Designing a nanobody against HypA

Target, the hydrogenase maturation nickel metallochaperone HypA from Bacillota: MGVVIEIVQIADAKAKEEHARKAKRLVLQLGQLSALVPELVEACYPAAVTGTLLENAELKIEVIPANGLCLKCRRVFNAVEKEFRCPECGSEEWDLLSGKEIIIKEIQVW

Starting nanobody: QVQLVESGGGLVQVGGSLRLSCVVSGSLFSYGSVGWYRQAPGKRREMVADINANGITDYAGSVKGRFTISRDNAKKTSYLQMNNVKPEDTGVYYCRLIGLLEYWGQGTQVTVSS

Predicted starting complex, target first:
């Protein structure tokens, strides 16, 4: 709830800064390895937007995959799907390329 | 409201070292990119270093090999380690948080003297 409220407060403040009457749609990109999963955000969103310019705004969620780069064989793989090991060589030595970020991609306003 | 506070600036001799800190309020620090920028008098603000939420770093060519950016998500803090400083490194250093929206700190002065 708290992080969702903060996200909505940021979006509300931006919409007010742009002198919007109401928000129409909020597009969020959620990292697969962030603390927020789509189901949790969707459950919290109606309460989080109450009293803001986003109160009746549509929520759209896009997931950012947790892509890893194997440091031994240089293959890119989804770290969650492959249980944090390179599927080619089995190495646990890899770098995360994406998946921890949260992005407000778009705030559509009236 | 997200607030960024830089610290650690001051006077440093040519060839010396200095570590800057940027503390970020709120719970959203770990999900965004943190950048360090600098502005010398009469010049435009320029990028120095960046570290994204996944730990990937990028550096301006003029500081590569001398400066190191890092982040500590538990402390909601980014660090800029400045080694082998040059007179050209003099300026006000700003912390920037990007990802959700863009936020800037108020800056900390770094002055490199001979």
């Amino acid at each position: 709830m708290g992080v969702v409220i903060e996200i909505v407060q940021i979006a509300d403040a931006k919409a007010k800064e742009e002198h919007a009457r109401k928000a129409k749609r909020l597009v969020l990109q959620l990292g697969q390895l962030s603390a927020l999963v789509p189901e949790l955000v969707e459950a919290c969103y109606p309460a989080a937007v109450t009293g803001t310019l986003l109160e009746n705004a549509e929520l759209k969620i896009e997931v950012i995959p947790a892509n890893g780069l194997c440091l031994k064989c240089r293959r890119v793989f989804n770290a969650v799907e492959k249980e944090f090991r390179c599927p080619e060589c089995g190495s646990e030595e890899w770098d995360l390329l994406s998946g921890k970020e949260i992005i407000i991609k778009e705030i559509q306003v009236w | 409201q997200v607030q960024l506070v830089e610290s650690g600036g001051g006077l440093v001799q040519v060839g010396g070292s200095l570590r800057l800190s940027c503390v970020v309020s709120g719970s959203l620090f770990s999900y965004g990119s943190v950048g360090w920028y600098r502005q010398a008098p009469g010049k435009r603000r320029e990028m120095v270093a960046d570290i994204n939420a996944n730990g990937i770093t990028d550096y301006a060519g003029s500081v590569k090999g001398r400066f190191t950016i890092s982040r500590d998500n538990a402390k909601k803090t980014s660090y800029l380690q400045m080694n082998n400083v040059k007179p050209e490194d003099t300026g006000v250093y700003y912390c920037r948080l990007i990802g959700l929206l863009e936020y800037w700190g108020q800056g900390t002065q770094v002055t490199v003297s001979s």

The site on HypA spans helical residues from V3 to E17, loop residues S34 to L36, and a mostly extended stretch from D95 to I104. The nanobody starts with CDR1 against target V3, E6, I7, S34 and I102, CDR2 along L96 to E101, and CDR3 against I10, K14, I102 and I104. Numbering is sequential along each chain, and every mutation is in the nanobody. All structures and binding outcomes here are computed, with none measured. Each round modifies the best design so far and is compared with it.

1. Q: What does G99→A/L100→I do in CDR3? A: It scores below the starting design. A99 loses glycine's faint contact with the target strand, and I100 keeps target I104 but trades I102 for I10. Nanobody Y31 also loses its backbone hydrogen bond to I102, suggesting a looser hold on that strand.

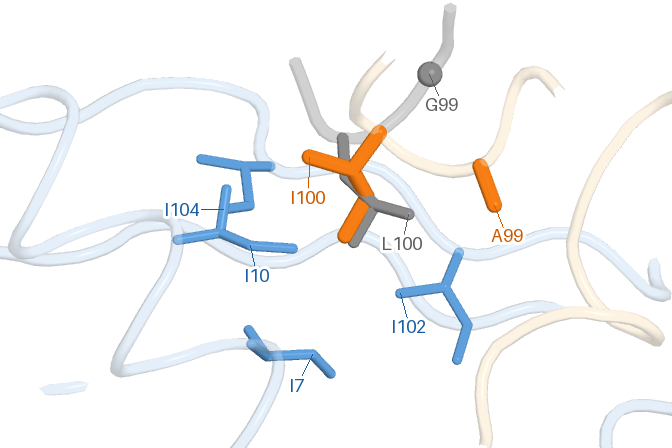
G99→A/L100→I near target I10, I102 and I104, with old side chains gray, new ones orange and target residues blue. In every panel, a dashed line is a polar contact in that particular model; the text follows the consensus of the predictions, so the two can differ.

2. Q: How does N54→D/I56→L fare in CDR2? A: Predicted affinity falls sharply, and the nanobody cannot be placed reliably. N54 had hydrogen-bonded to target E101 and the backbone of G99 and K100, while I56 rested on target L97. Aspartate lacks asparagine's side-chain donor and may repel E101.

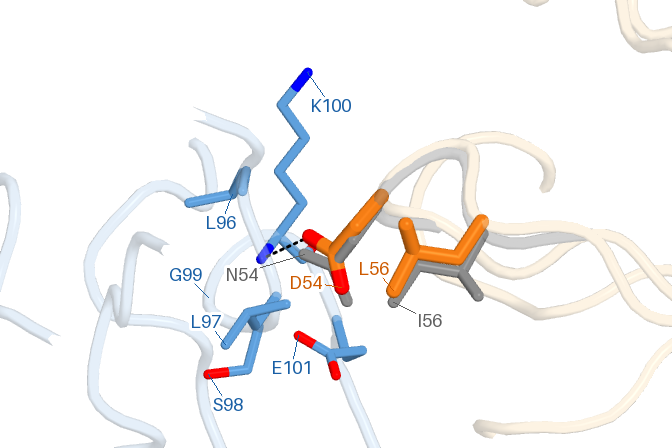
N54→D/I56→L beside target L96 to E101.

3. Q: What about S30→R/N54→D? A: The calculation strongly disfavors it and leaves the binding position uncertain. S30, in CDR1, only grazed target K100, and arginine could bring like charges together there. This second large drop with D54 casts suspicion on the aspartate, though it is never tested alone.

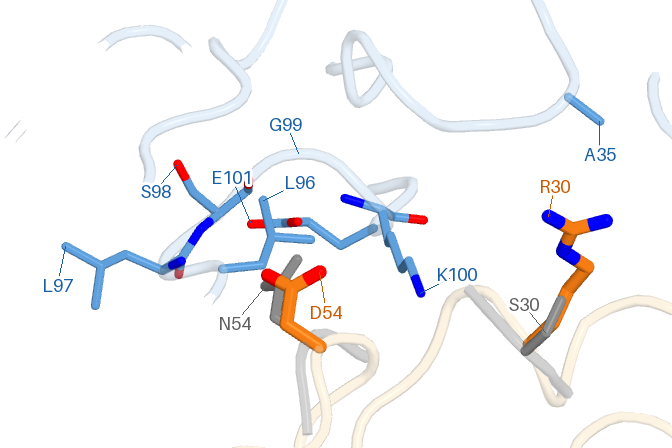
S30→R/N54→D laid onto the earlier pose, near target A35, K100 and E101.

4. Q: What follows from N54→D/L101→Q? A: The pair scores far below the starting design, with no dependable complex. Besides replacing the CDR2 amide, it puts a polar side chain where CDR3's L101 lay against target I10 and K14. Either could be costly.

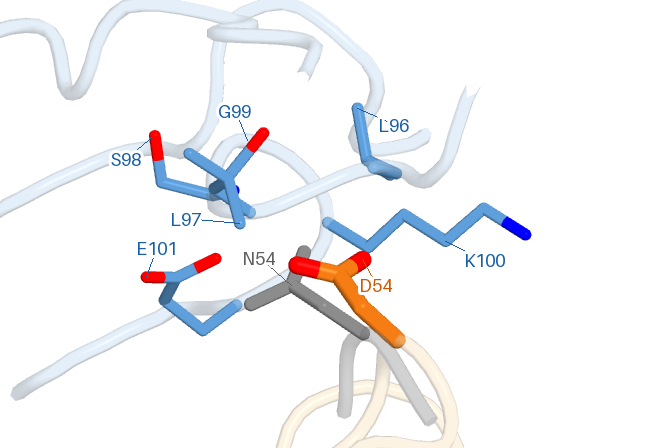
N54→D laid onto the earlier pose, beside target L96 to E101.

5. Q: How does CDR1 take S27→F/Y31→L? A: The pair is predicted to weaken binding greatly, and no clear pose emerges. Phenylalanine cannot reproduce the serine side chain's hydrogen bond to target E6. Leucine removes the aromatic ring from a residue that met target S34 and I102.

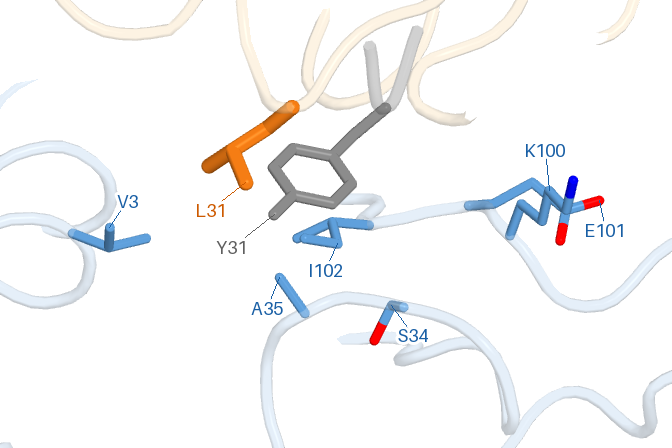
Y31→L near target V3, S34 and I102.

6. Q: What is the effect of Y31→F/I56→L? A: Predicted affinity drops steeply, without a trustworthy pose. Both changes are conservative: position 31 loses only a hydroxyl, and position 56, beside target L97, only changes its branching. The earlier contacts do not explain so large a loss.

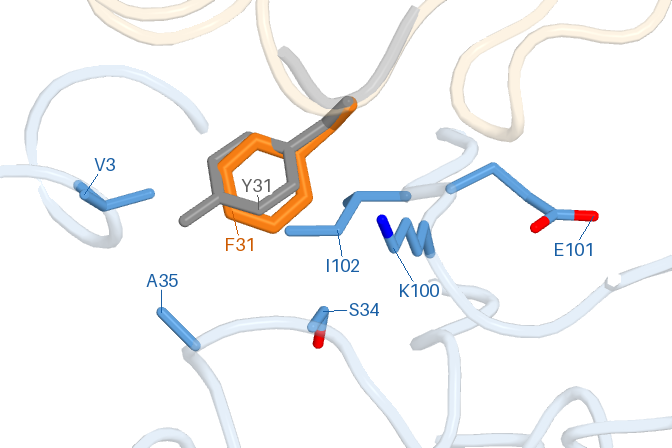
Y31→F laid onto the earlier pose, near target V3, S34 and I102.

7. Q: Where does G26→R/L28→H lead? A: It lands far below the starting design in score, and the interface is unresolved. In CDR1, G26 lay lightly against target E6, and L28 covered V3, E6 and I7. A bulky arginine and a polar histidine may fit poorly against this helix.

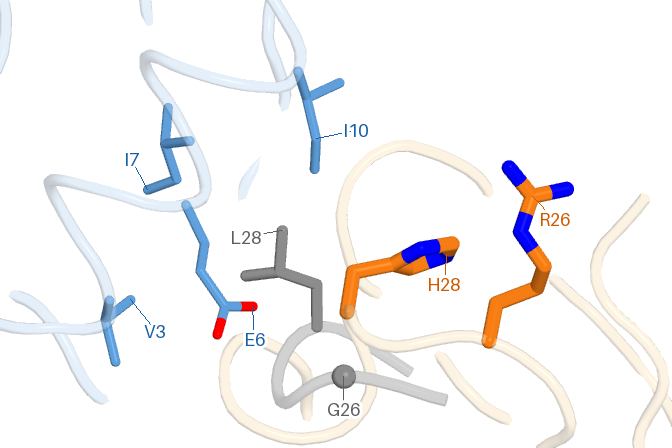
G26→R/L28→H near target V3, E6, I7 and I10.

8. Q: What does S27→N/Y103→E do? A: It scores above the starting design and becomes the best design so far. N27 keeps the backbone hydrogen bond to target E6 but loses serine's side-chain bond. Nanobody L28 adds a backbone bond to E6, and framework V2 gains contact with it, which may account for the gain. In CDR3, Y103 only brushed target I10, while E103 sits near the like-charged E17, an unexplained feature of a favored design.

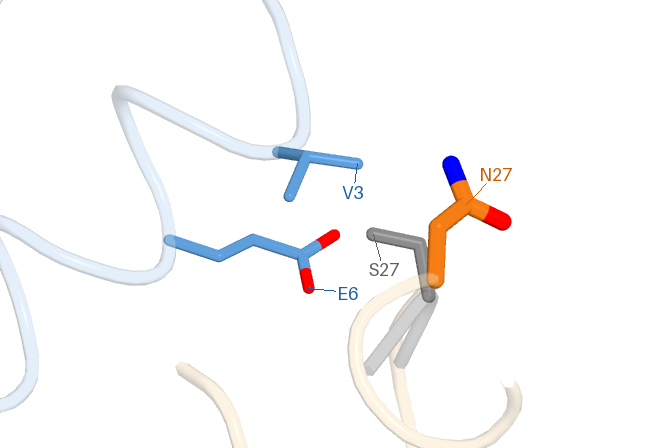
S27→N beside target V3 and E6.

9. Q: How does G26→A/L28→V fare? A: Predicted affinity rises, and both mutations are carried forward with N27 and E103. A26 makes firmer contact with target E6 than glycine did. V28 gives up leucine's contacts with target E6, I7 and I10 but keeps the backbone bond to E6. Compact side chains may help this loop settle against the helix.

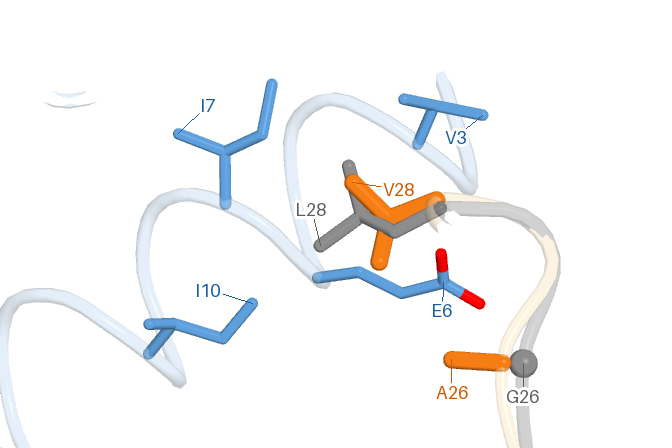
G26→A/L28→V near target V3, E6, I7 and I10.

10. Q: What comes of N27→L/L100→S? A: The calculation heavily disfavors it and finds no convincing pose. L100 had covered target I102 and I104, with a backbone bond to K14, and a small polar serine would probably leave those isoleucines exposed. Leucine at 27 also puts a nonpolar group near the target's acidic E6.

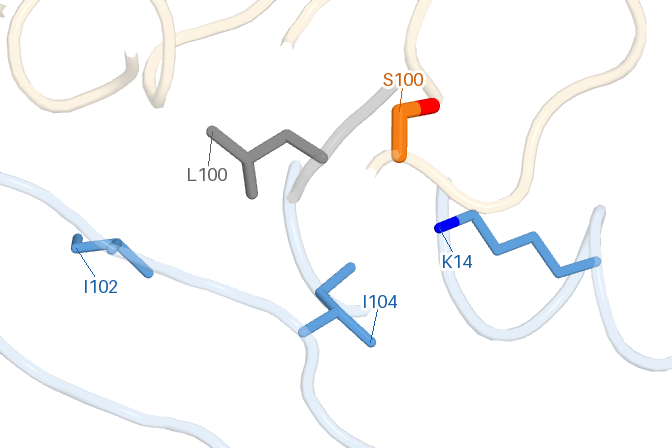
L100→S laid onto the earlier pose, near target K14, I102 and I104.

11. Q: What happens with Y31→R/N54→V? A: It scores far below the best design so far. R31 keeps the backbone bond to target I102 and adds a bond to the backbone of S34, but loses V3. V54 touches target L96, L97 and K100, yet lacks asparagine's hydrogen bond to K100. The new contacts apparently cannot replace the old, which include nanobody A26's contact with E6.

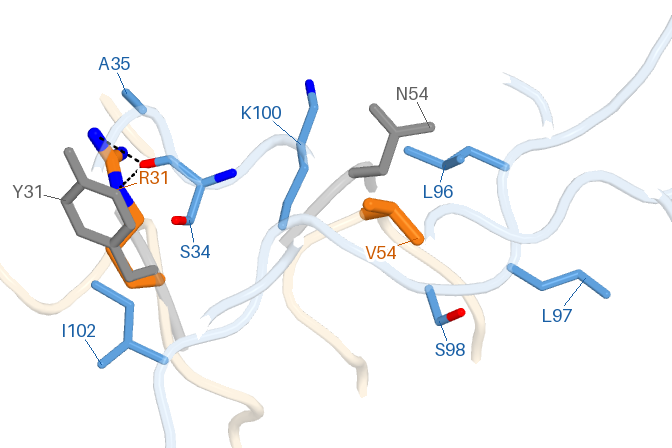
Y31→R/N54→V near target S34, L96, L97, K100 and I102.

12. Q: How does N54→L/L100→V turn out? A: Predicted binding is much weaker, and the pose shifts. L54 leaves target L96 and K100 for L33. The shorter V100 loses target I104 and K14 and forms a backbone bond with I102, while nanobody Y31 loses its own. The original residues may help hold the loops in register.

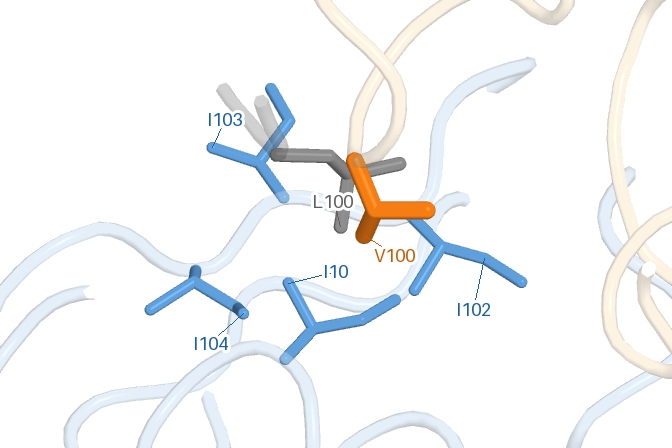
L100→V near target I10, I102, I103 and I104.

13. Q: What does G99→L/E103→Y do? A: Predicted affinity falls a long way. G99 had a backbone hydrogen bond with target I104, whereas L99 merely skims I10, as does the restored Y103. Nanobody L101 loses target I10, and N52 loses its bond to the backbone of L97. Relieving the like-charge pairing with target E17 evidently does not compensate.

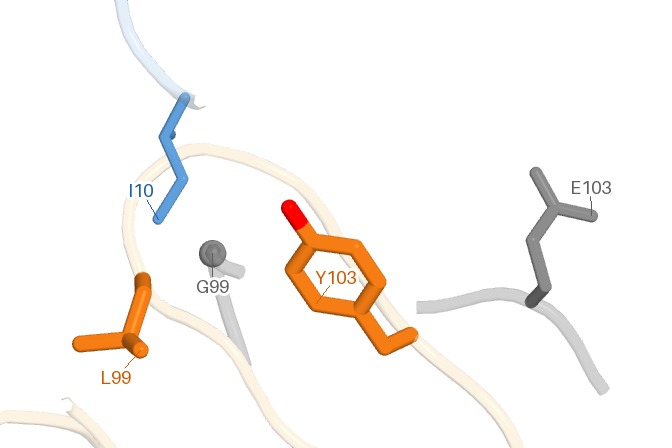
G99→L/E103→Y near target I10, with the old nanobody laid onto the new pose.

14. Q: What about Y31→S/I98→D? A: This variant is strongly disfavored by the calculation. S31 only grazes the pocket where tyrosine met target V3 and I102, and the backbone bond to I102 disappears. I98, in CDR3, had no stable target contact, and D98 brings a charge to the edge of the target's nonpolar I102. Both changes seem ill suited to this hydrophobic patch.

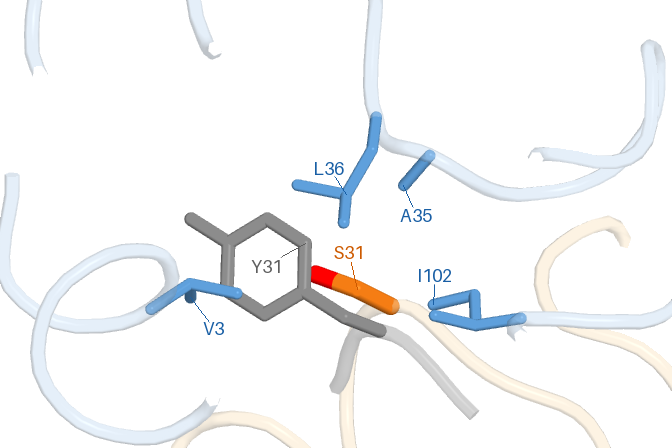
Y31→S near target V3, A35, L36 and I102, with the old nanobody laid onto the new pose.

15. Q: What is the result of N27→S/G99→L? A: It scores well below the best design so far, in a shifted pose. S27 keeps the backbone bond to target E6, and L99 keeps the one to I104 while adding contact with I102. Nanobody N52 again loses target L97. Every replacement of G99 has come with a drop, so glycine's small size or flexibility may matter.

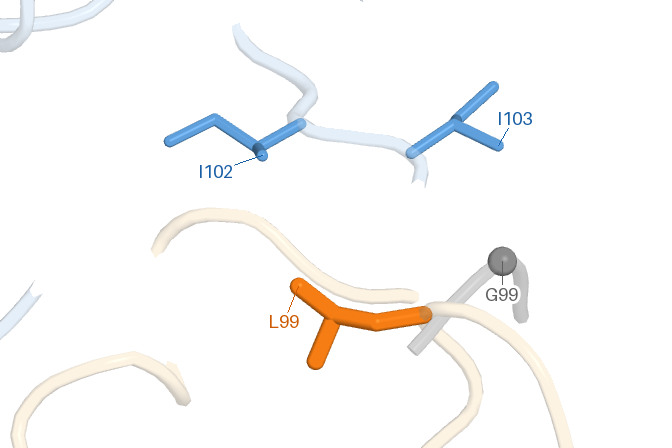
G99→L beside target I102 and I103.

16. Q: How does V28→L/Y31→F fare? A: It is predicted to weaken binding considerably, and the nanobody moves. L28 reaches target V3 and I7, while F31 turns toward A35 and L36, switching its backbone bond from I102 to A35. Nanobody D50 gains a salt bridge to target K100, but V2, A26 and N52 lose contacts. Tyrosine may help fix the original orientation.

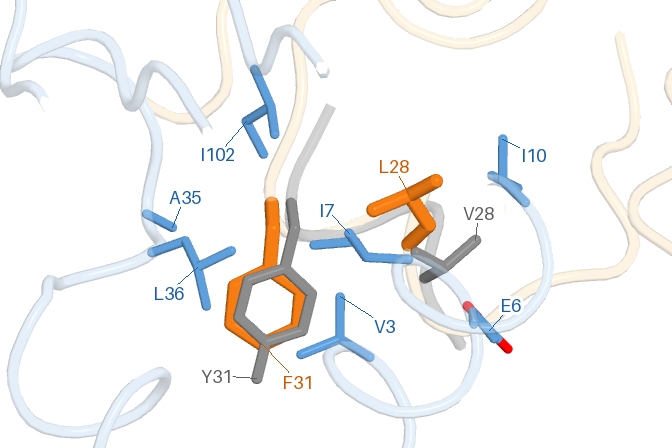
V28→L/Y31→F near target V3, I7, A35, L36 and I102, with the old nanobody laid onto the new pose.

17. Q: What does L101→T/E103→K do? A: Predicted affinity declines sharply. K103 turns the like-charge pairing with target E17 into a salt bridge, but T101 loses leucine's contact with target I10. Nanobody A26 and N52 lose contacts too. The hydrophobic contact may be worth more than the charge pair, though the two mutations are not separated.

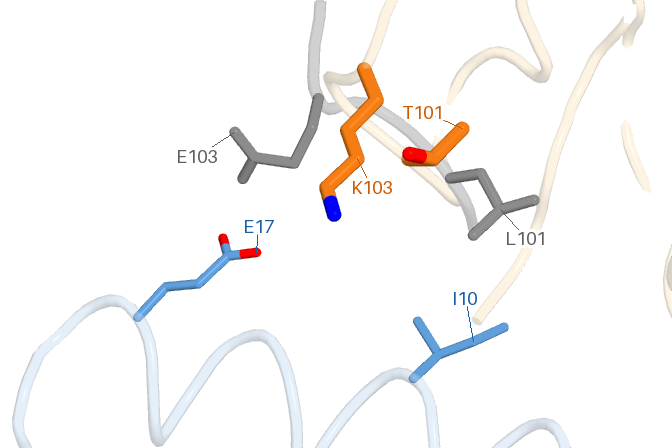
L101→T/E103→K near target I10 and E17.

The best design overall comes from round 9 and carries G26→A/S27→N/L28→V/Y103→E. It scores far above the start, with a confidently predicted interface.

Final nanobody: QVQLVESGGGLVQVGGSLRLSCVVSANVFSYGSVGWYRQAPGKRREMVADINANGITDYAGSVKGRFTISRDNAKKTSYLQMNNVKPEDTGVYYCRLIGLLEEWGQGTQVTVSS

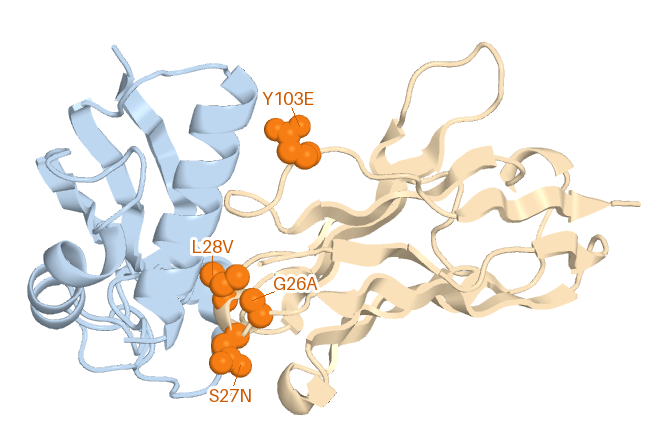
The final complex, with HypA pale blue, the nanobody pale orange and side chains that differ from the start as orange spheres.

What does HypA want from a binder? Since all mutations came in pairs, preferences at single positions are inferences. At the helix, the predictions favor a compact CDR1: alanine at 26 against target E6, with asparagine at 27 and valine at 28 bonding to E6 through their backbones. Along the target strand, they favor tyrosine at 31 against V3 and I102, glycine at 99 pairing with the backbone of I104, and leucines at 100 and 101 covering I102, I104 and I10. In CDR2, they favor the neutral amide of N54 bonding to target K100, with N52 holding the backbone of L97. Glutamate at 103 is accepted despite target E17.

The predictions argue against acidic or aliphatic residues at 54, any tested replacement of Y31 or G99, and shorter, polar or beta-branched residues at 100 and 101. They also give no support to gaining a salt bridge at the expense of the hydrophobic contacts and backbone bonds that hold this pose.